# Side-chain requirements of a minibinder against CtsR

The site considered here on CtsR, a transcriptional regulator from Bacillota, poses a mixed chemical problem. Its helices and loops present hydroxyls, amides and arginines alongside aromatic and small nonpolar groups. A binder must cover this surface while compensating the polar groups that it strips of water.

Target sequence: MARISDTIENFIKEMLNEERERQVLIQRNELADKFSCAPSQINYVLTTRFTYEKGYIIESKRGGGGCIVIRKITYDDKDERLSLILSSIGESVTYGNALSILDHLKDTKTITNSEYEIIKITLNDRTLTSVEDKNKLRSDMLKGILTVVLS

Starting minibinder, 80 residues: SDPGGLSADELAEMLEQYLDFRDNLREFEAFIAQKERRAAEQGFESEEARREYEAFMEENREQREWFRRAVRELRARLAQ

Here is the predicted structure of the unmutated complex.
Amino acid sequence: MARISDTIENFIKEMLNEERERQVLIQRNELADKFSCAPSQINYVLTTRFTYEKGYIIESKRGGGGCIVIRKITYDDKDERLSLILSSIGESVTYGNALSILDHLKDTKTITNSEYEIIKITLNDRTLTSVEDKNKLRSDMLKGILTVVLS
Amino acid sequence: SDPGGLSADELAEMLEQYLDFRDNLREFEAFIAQKERRAAEQGFESEEARREYEAFMEENREQREWFRRAVRELRARLAQ
């Protein structure tokens, strides 16, 4: 039996996939009525399933008319794209986590395969053999490299 | 400079998020109380209706607890 939060999530994703602009306008109360749920359950789904880290931006006003804009982050959103990526790295990063970020960037064609291979070799534990705090240096290097490559 | 400090803009954003989650929790609690009153007054037309109500209420309990935790955490950070 499907949980209502999963049903709401899928409905919103389907609306986003049908829109050329990768953006949908939702009336919170209308969606809550459609699913016979509290309007706050819509907010719960937005807050937990449509996060910045998962590639979404939510634009809504506290106490406003209940209108919510949901947008997929695109390559055309250069500053937001870079900000999302840099925040995902943090102040230290393991090689495995760095690879996960790089894999995503390659798969979405945000970086070229050549850039991916060069960065991967540069950040490898074997490359950083003589460094005491590998994870901190790796984070600093990855952030610096991506700031240049994606600007 | 203090690397642990929050800028004025960051504090304002955190306060706004706290107020938003608090309002959502209040709305959620009111909605559930209304549903509970209706169930107590009217009962259920079928066993399936009762099971659906119970599943809905359990998922809602989980979501309300999420909001309570979020509000608690933001309040603690704002108090610093």
């Amino acid at each position: 039996m499907a949980r209502i939060s999963d049903t709401i999530e899928n409905f919103i994703k389907e609306m986003l996939n049908e829109e050329r602009e990768r953006q949908v306008l939702i009336q919170r109360n209308e969606l809550a009525d459609k699913f016979s749920c509290a309007p706050s359950q819509i907010n719960y789904v937005l807050t937990t399933r449509f996060t910045y880290e998962k590639g979404y931006i939510i634009e809504s006003k506290r106490g406003g008319g209940g209108c919510i804009v949901i947008r997929k982050i695109t390559y055309d959103d250069k500053d937001e794209r870079l900000s999302l990526i840099l925040s995902s790295i943090g102040e230290s990063v393991t090689y495995g986590n760095a690879l996960s970020i790089l894999d995503h960037l390659k798969d979405t064609k945000t970086i070229t395969n050549s850039e991916y291979e060069i960065i991967k070799i540069t950040l490898n534990d074997r490359t950083l053999t003589s460094v005491e705090d590998k994870n901190k240096l790796r984070s600093d290097m990855l952030k610096g490299i991506l700031t240049v490559v994606l600007s | 400079s203090d690397p642990g400090g929050l800028s004025a803009d960051e504090l304002a954003e955190m306060l706004e998020q706290y107020l938003d989650f608090r309002d959502n929790l209040r709305e959620f609690e009111a909605f559930i109380a209304q549903k509970e009153r209706r169930a107590a007054e009217q009962g259920f037309e079928s066993e399936e209706a009762r099971r659906e109500y119970e599943a809905f209420m359990e998922e809602n309990r989980e979501q309300r607890e999420w909001f309570r935790r979020a509000v608690r955490e933001l309040r603690a950070r704002l108090a610093q």

All structures and effects described here come from computation, not from experiment. Each mutant is compared with the baseline, the best design up to that point.

## The helix 2 face and the target's arginines

W66M replaces a tryptophan on binder helix 2 that rests against target Y44, T47 and T48. Engineered into the baseline, the change is predicted to loosen binding greatly. No reliable pose emerges, which suggests that a flexible methionine cannot stand in for the broad indole ring.

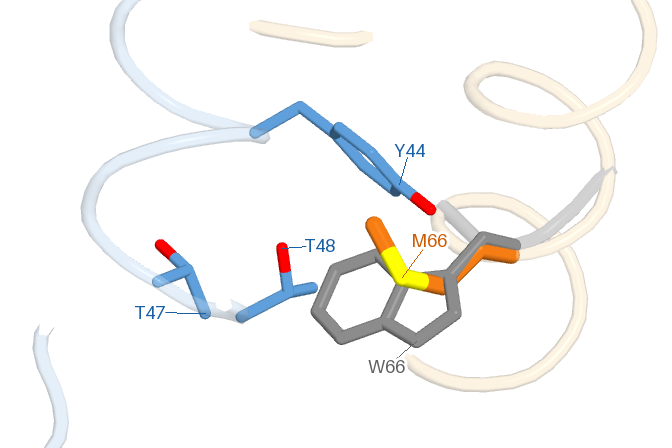
W66M on the earlier pose, with the old side chain gray, the new one orange, and target Y44, T47 and T48 blue. In every panel, a dashed line is a polar contact in that particular model; the text counts only contacts that most of the models share.

Q63R alters a helix 2 glutamine that hydrogen bonds to target Q41 and touches Y44. Carrying it, the modelled complex appears far less stable than the baseline. The binder cannot be placed with confidence; arginine's length or positive charge may be unwelcome here.

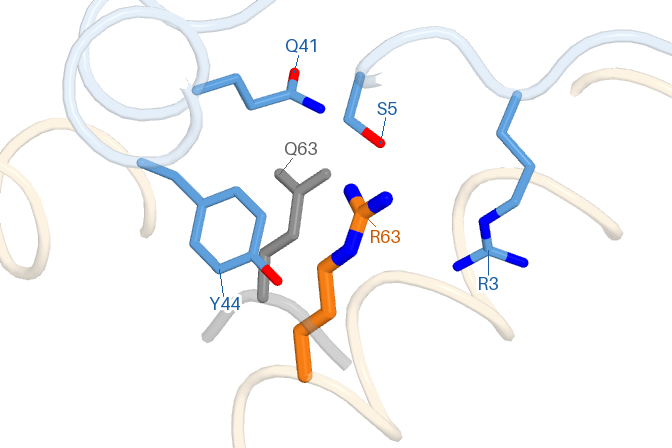
Q63R on the earlier pose, with target R3, S5, Q41 and Y44.

D20M exchanges a helix 1 aspartate lying against target R62. The mutant shows essentially no change in predicted affinity. Methionine only grazes the arginine, so this contact probably contributes little, and the aspartate stays.

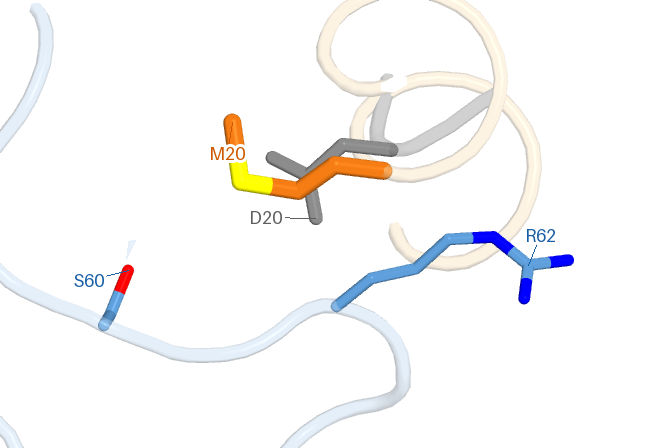
D20M beside target S60 and R62.

E62D shortens the helix 2 glutamate that forms a salt bridge with target R3. If it is applied, binding is expected to go down. The resulting pose is uncertain, but since the charge is conserved, the shorter reach is the likely cause.

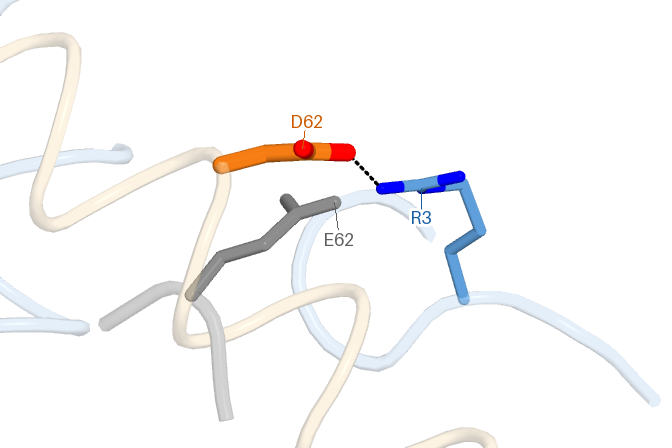
E62D beside target R3.

## Backbone contacts and the tyrosine patch

Binder E59, on helix 2, touches target R3 and I4 and hydrogen bonds to the backbone of I4 and S5 and to the S5 side chain. E59Q is predicted to weaken binding severely. No dependable pose is found. A carboxylate suits the free backbone NH groups at the start of a helix, and a neutral amide plausibly caps them less well.

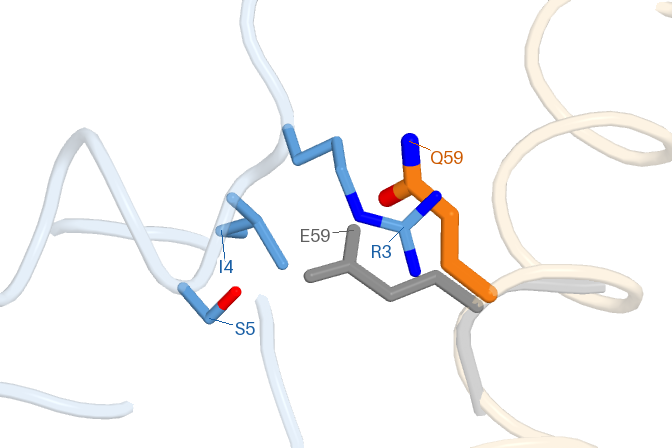
E59Q on the earlier pose, with target R3, I4 and S5.

E27H replaces a helix 1 glutamate that pairs with target R28, contacts P39 and hydrogen bonds to both the backbone and side chain of S40. The computed complex appears much less stable. Its geometry is unresolved; a rigid, largely neutral imidazole probably fits poorly where the carboxylate sat.

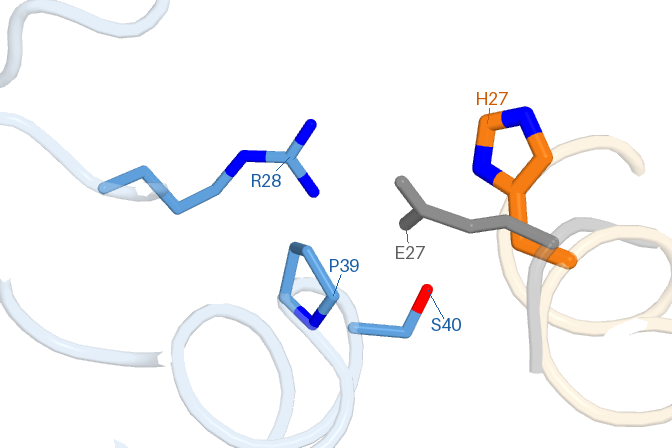
E27H on the earlier pose, with target R28, P39 and S40.

W66S puts serine in place of the binder's indole over target Y44, T47 and T48. The result is a large loss in predicted affinity. No pose is trustworthy, and serine presumably leaves most of this patch uncovered.

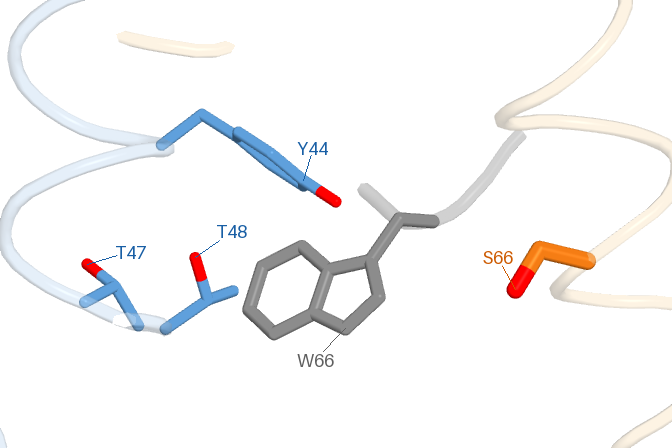
W66S on the earlier pose, with target Y44, T47 and T48.

W66H offers the same three target residues a smaller aromatic ring. With this change, binding is expected to fall sharply. Placement is again uncertain. Together with the methionine and serine mutants, this suggests that the patch needs tryptophan's large nonpolar face, and that aromaticity alone is insufficient.

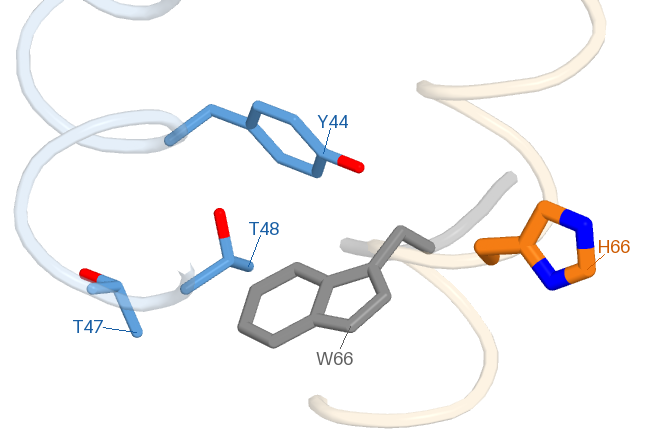
W66H on the earlier pose, with target Y44, T47 and T48.

## Around target S40 and Q41, and out to the rim

N60A removes a helix 2 amide that hydrogen bonds to target Q41. Built into the baseline, it is predicted to tighten binding greatly. Alanine scarcely reaches Q41, and binder F28 loses its contact with target A38, so the contacts do not explain the gain. Alanine may stabilize the helix or spare the cost of burying an amide. N60A is carried forward.

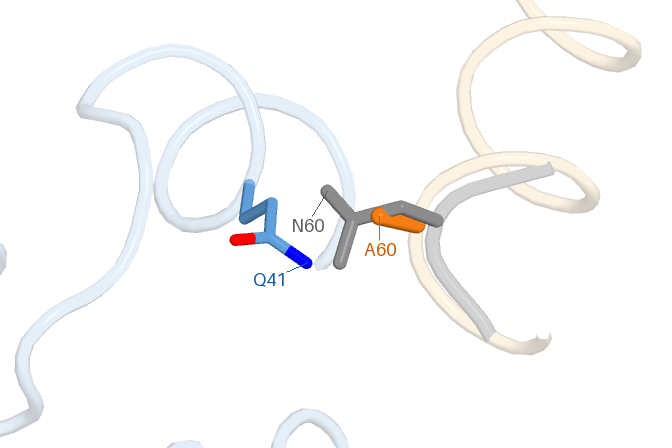
N60A beside target Q41.

E27S trims the binder glutamate that engages target R28, P39 and S40. The modelled complex appears less stable than the new baseline. Serine makes only marginal contact with S40, apparently too short to keep the hydrogen bonds and lacking the charge for a salt bridge.

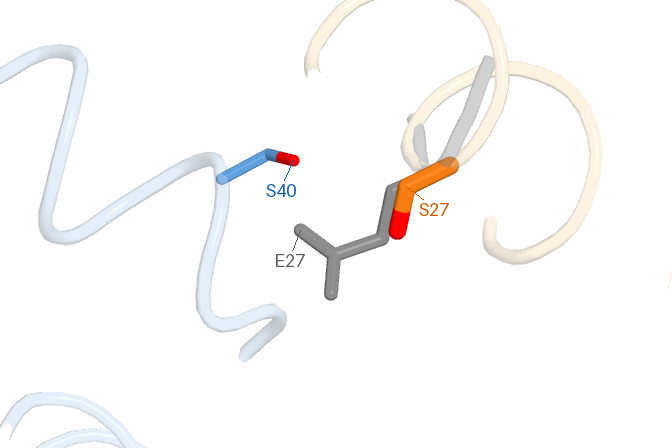
E27S beside target S40, with the old binder laid onto the new pose.

E52A truncates a helix 2 glutamate that leans on target M1 in this baseline. Computed affinity is about the same. Alanine just brushes M1, implying that this peripheral contact is dispensable, and the change is not kept.

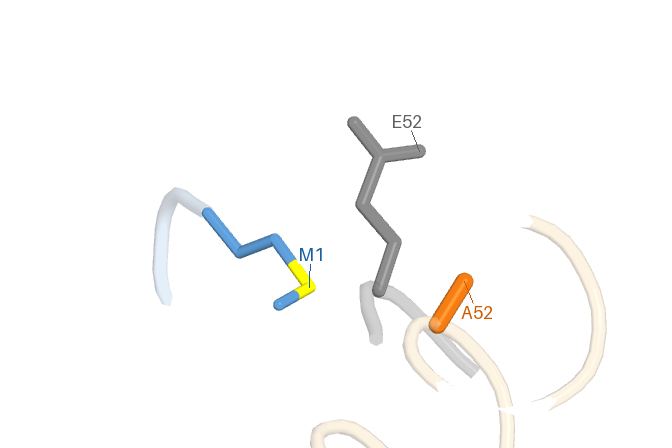
E52A beside target M1.

R22I removes a positive charge on helix 1 that lies close to target R62. If it is applied, binding is expected to stay flat. Isoleucine makes no persistent target contact, and any repulsion relieved seems minor. The baseline retains arginine.

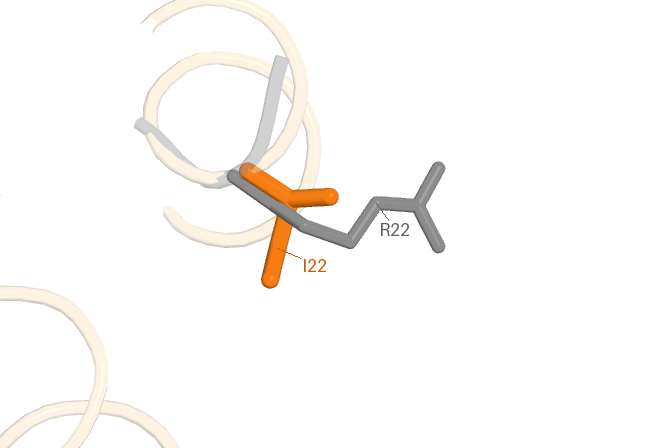
R22I, with the old binder laid onto the new pose.

## The starts of the target helices

E59D shortens the binder glutamate that caps target I4 and S5 and now also forms a salt bridge with R3. The change is predicted to loosen binding greatly. Aspartate keeps the packing, salt bridge and backbone hydrogen bonds but loses the bond to the S5 side chain. Charge alone thus seems insufficient without glutamate's reach.

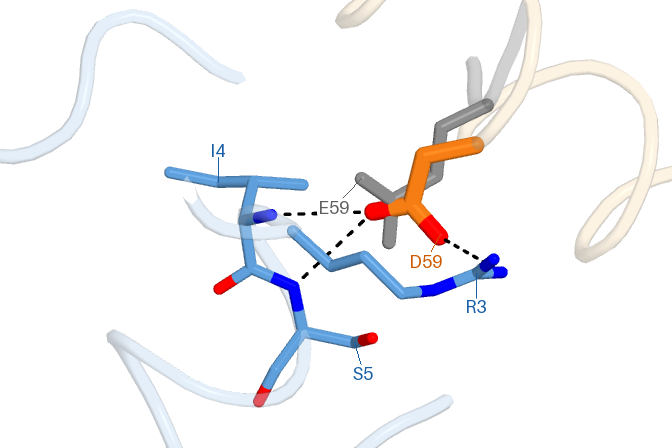
E59D beside target R3, I4 and S5.

E59W substitutes an indole for that same glutamate at target R3, I4 and S5. Carrying it, the computed complex appears far less stable. No credible pose results. Tryptophan cannot accept the capping hydrogen bonds and may also crowd the site.

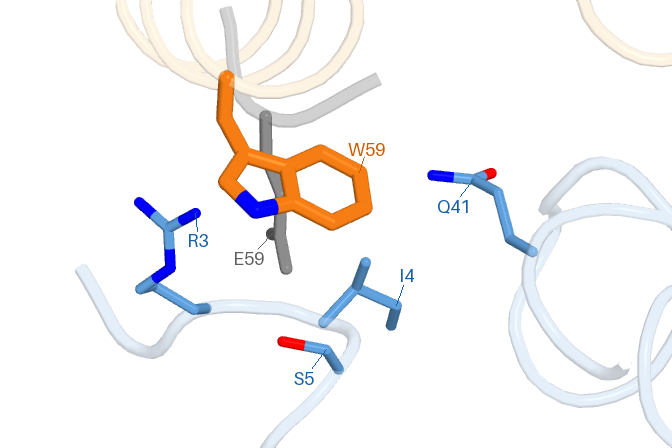
E59W on the earlier pose, with target R3, I4, S5 and Q41.

E27W makes the same exchange at the binder glutamate facing target R28, P39 and S40. This mutant suffers a large loss in predicted affinity and has no well-defined pose. Histidine and tryptophan both cost their baselines more than serine does, suggesting that bulk compounds the loss of the carboxylate.

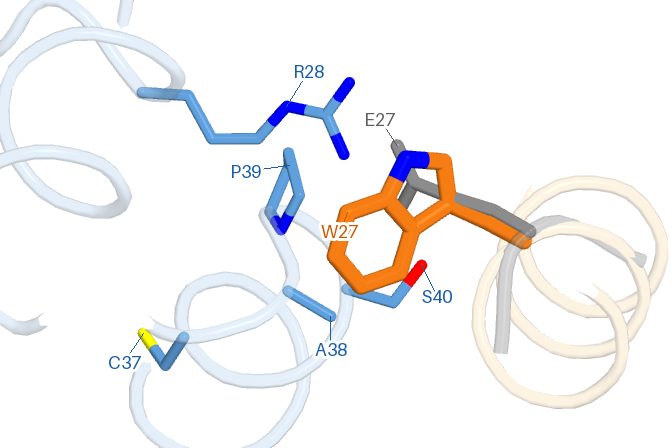
E27W on the earlier pose, with target R28, C37, A38, P39 and S40.

## The centre of the interface

F28R replaces a helix 1 phenylalanine seated against target S40 and Q41. With it, binding is expected to drop steeply. Arginine hydrogen bonds to S40 and touches Q41, but the binder shifts. Binder Q63 gains a hydrogen bond to target S5, while binder N24 loses its bonds to target S40 and binder E27 leaves target P39. A long, charged side chain is probably hard to accommodate here.

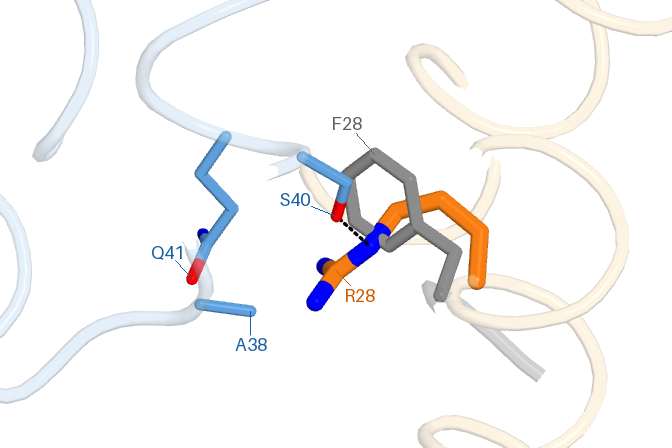
F28R beside target A38, S40 and Q41.

F28L puts a smaller hydrocarbon in place of the same ring at target S40 and Q41. Introduced into the baseline, it is predicted to tighten binding. Leucine keeps the Q41 contact, and binder Q63 and F67 gain packing against target Q41 and S40, respectively. Binder N24 again loses its hydrogen bonds to S40, so their loss alone is unlikely to explain the arginine result. A compact nonpolar residue may let its neighbours settle closer. F28L joins N60A in the baseline.

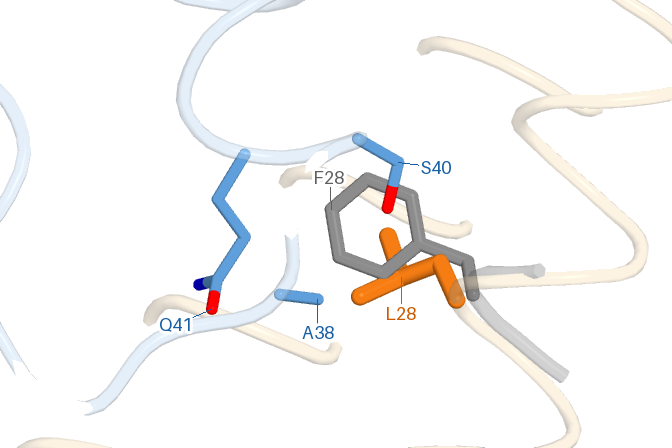
F28L beside target A38, S40 and Q41.

Q63V replaces the binder glutamine that hydrogen bonds to target Q41 and now lies against both Q41 and Y44. The modelled complex appears about as stable as the baseline. Valine retains only the Y44 contact, and binder E59 loses its salt bridge to target R3. Neither polar interaction seems essential in this setting, though the baseline keeps glutamine.

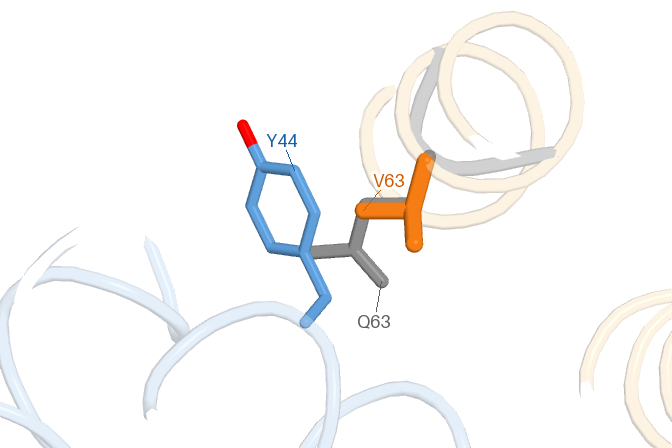
Q63V beside target Y44, with the old binder laid onto the new pose.

Q63K exchanges that glutamine, next to target Q41 and Y44, for lysine. The mutant shows a large loss in computed affinity. Lysine touches both residues and hydrogen bonds to target S5 instead of Q41. The salt bridge from binder E59 to target R3 disappears, but it also does so with valine. The likelier cause, consistent with Q63R, is a long cation near the start of a target helix and R3.

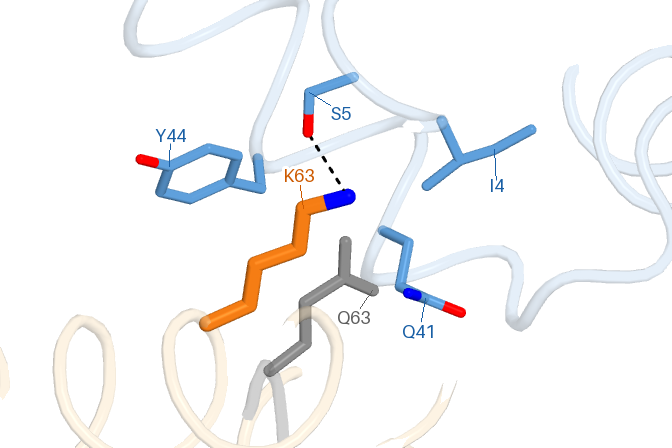
Q63K beside target I4, S5, Q41 and Y44.

## What CtsR asks of a binder

The best design is F28L/N60A, which is predicted to bind far better than the starting minibinder.

Its sequence: SDPGGLSADELAEMLEQYLDFRDNLRELEAFIAQKERRAAEQGFESEEARREYEAFMEEAREQREWFRRAVRELRARLAQ

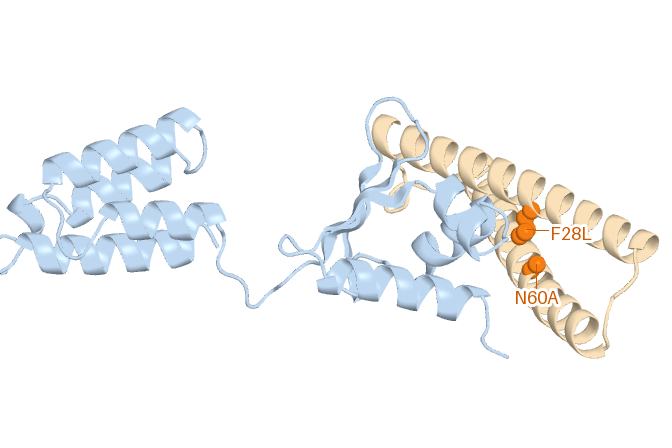
The final complex, with the target pale blue, the binder pale orange, and binder L28 and A60 as orange spheres.

The predictions favor two binder glutamates at the starts of target helices, E59 at I4 and S5 and E27 at S40, together with a tryptophan at binder position 66 covering target Y44, T47 and T48. Every replacement tried at these three positions lowers predicted affinity. Glutamate is also preferred to aspartate at binder position 62, opposite target R3.

Around target Q41, the models favor compact, uncharged binder residues: alanine at 60, leucine at 28, and glutamine or valine at 63. Binder positions 20, 22 and 52 each tolerate the one change tried. The predictions argue against shortening or neutralizing the anchoring glutamates, replacing them with rings, shrinking the tryptophan, or placing a long, positively charged side chain at binder position 28 or 63.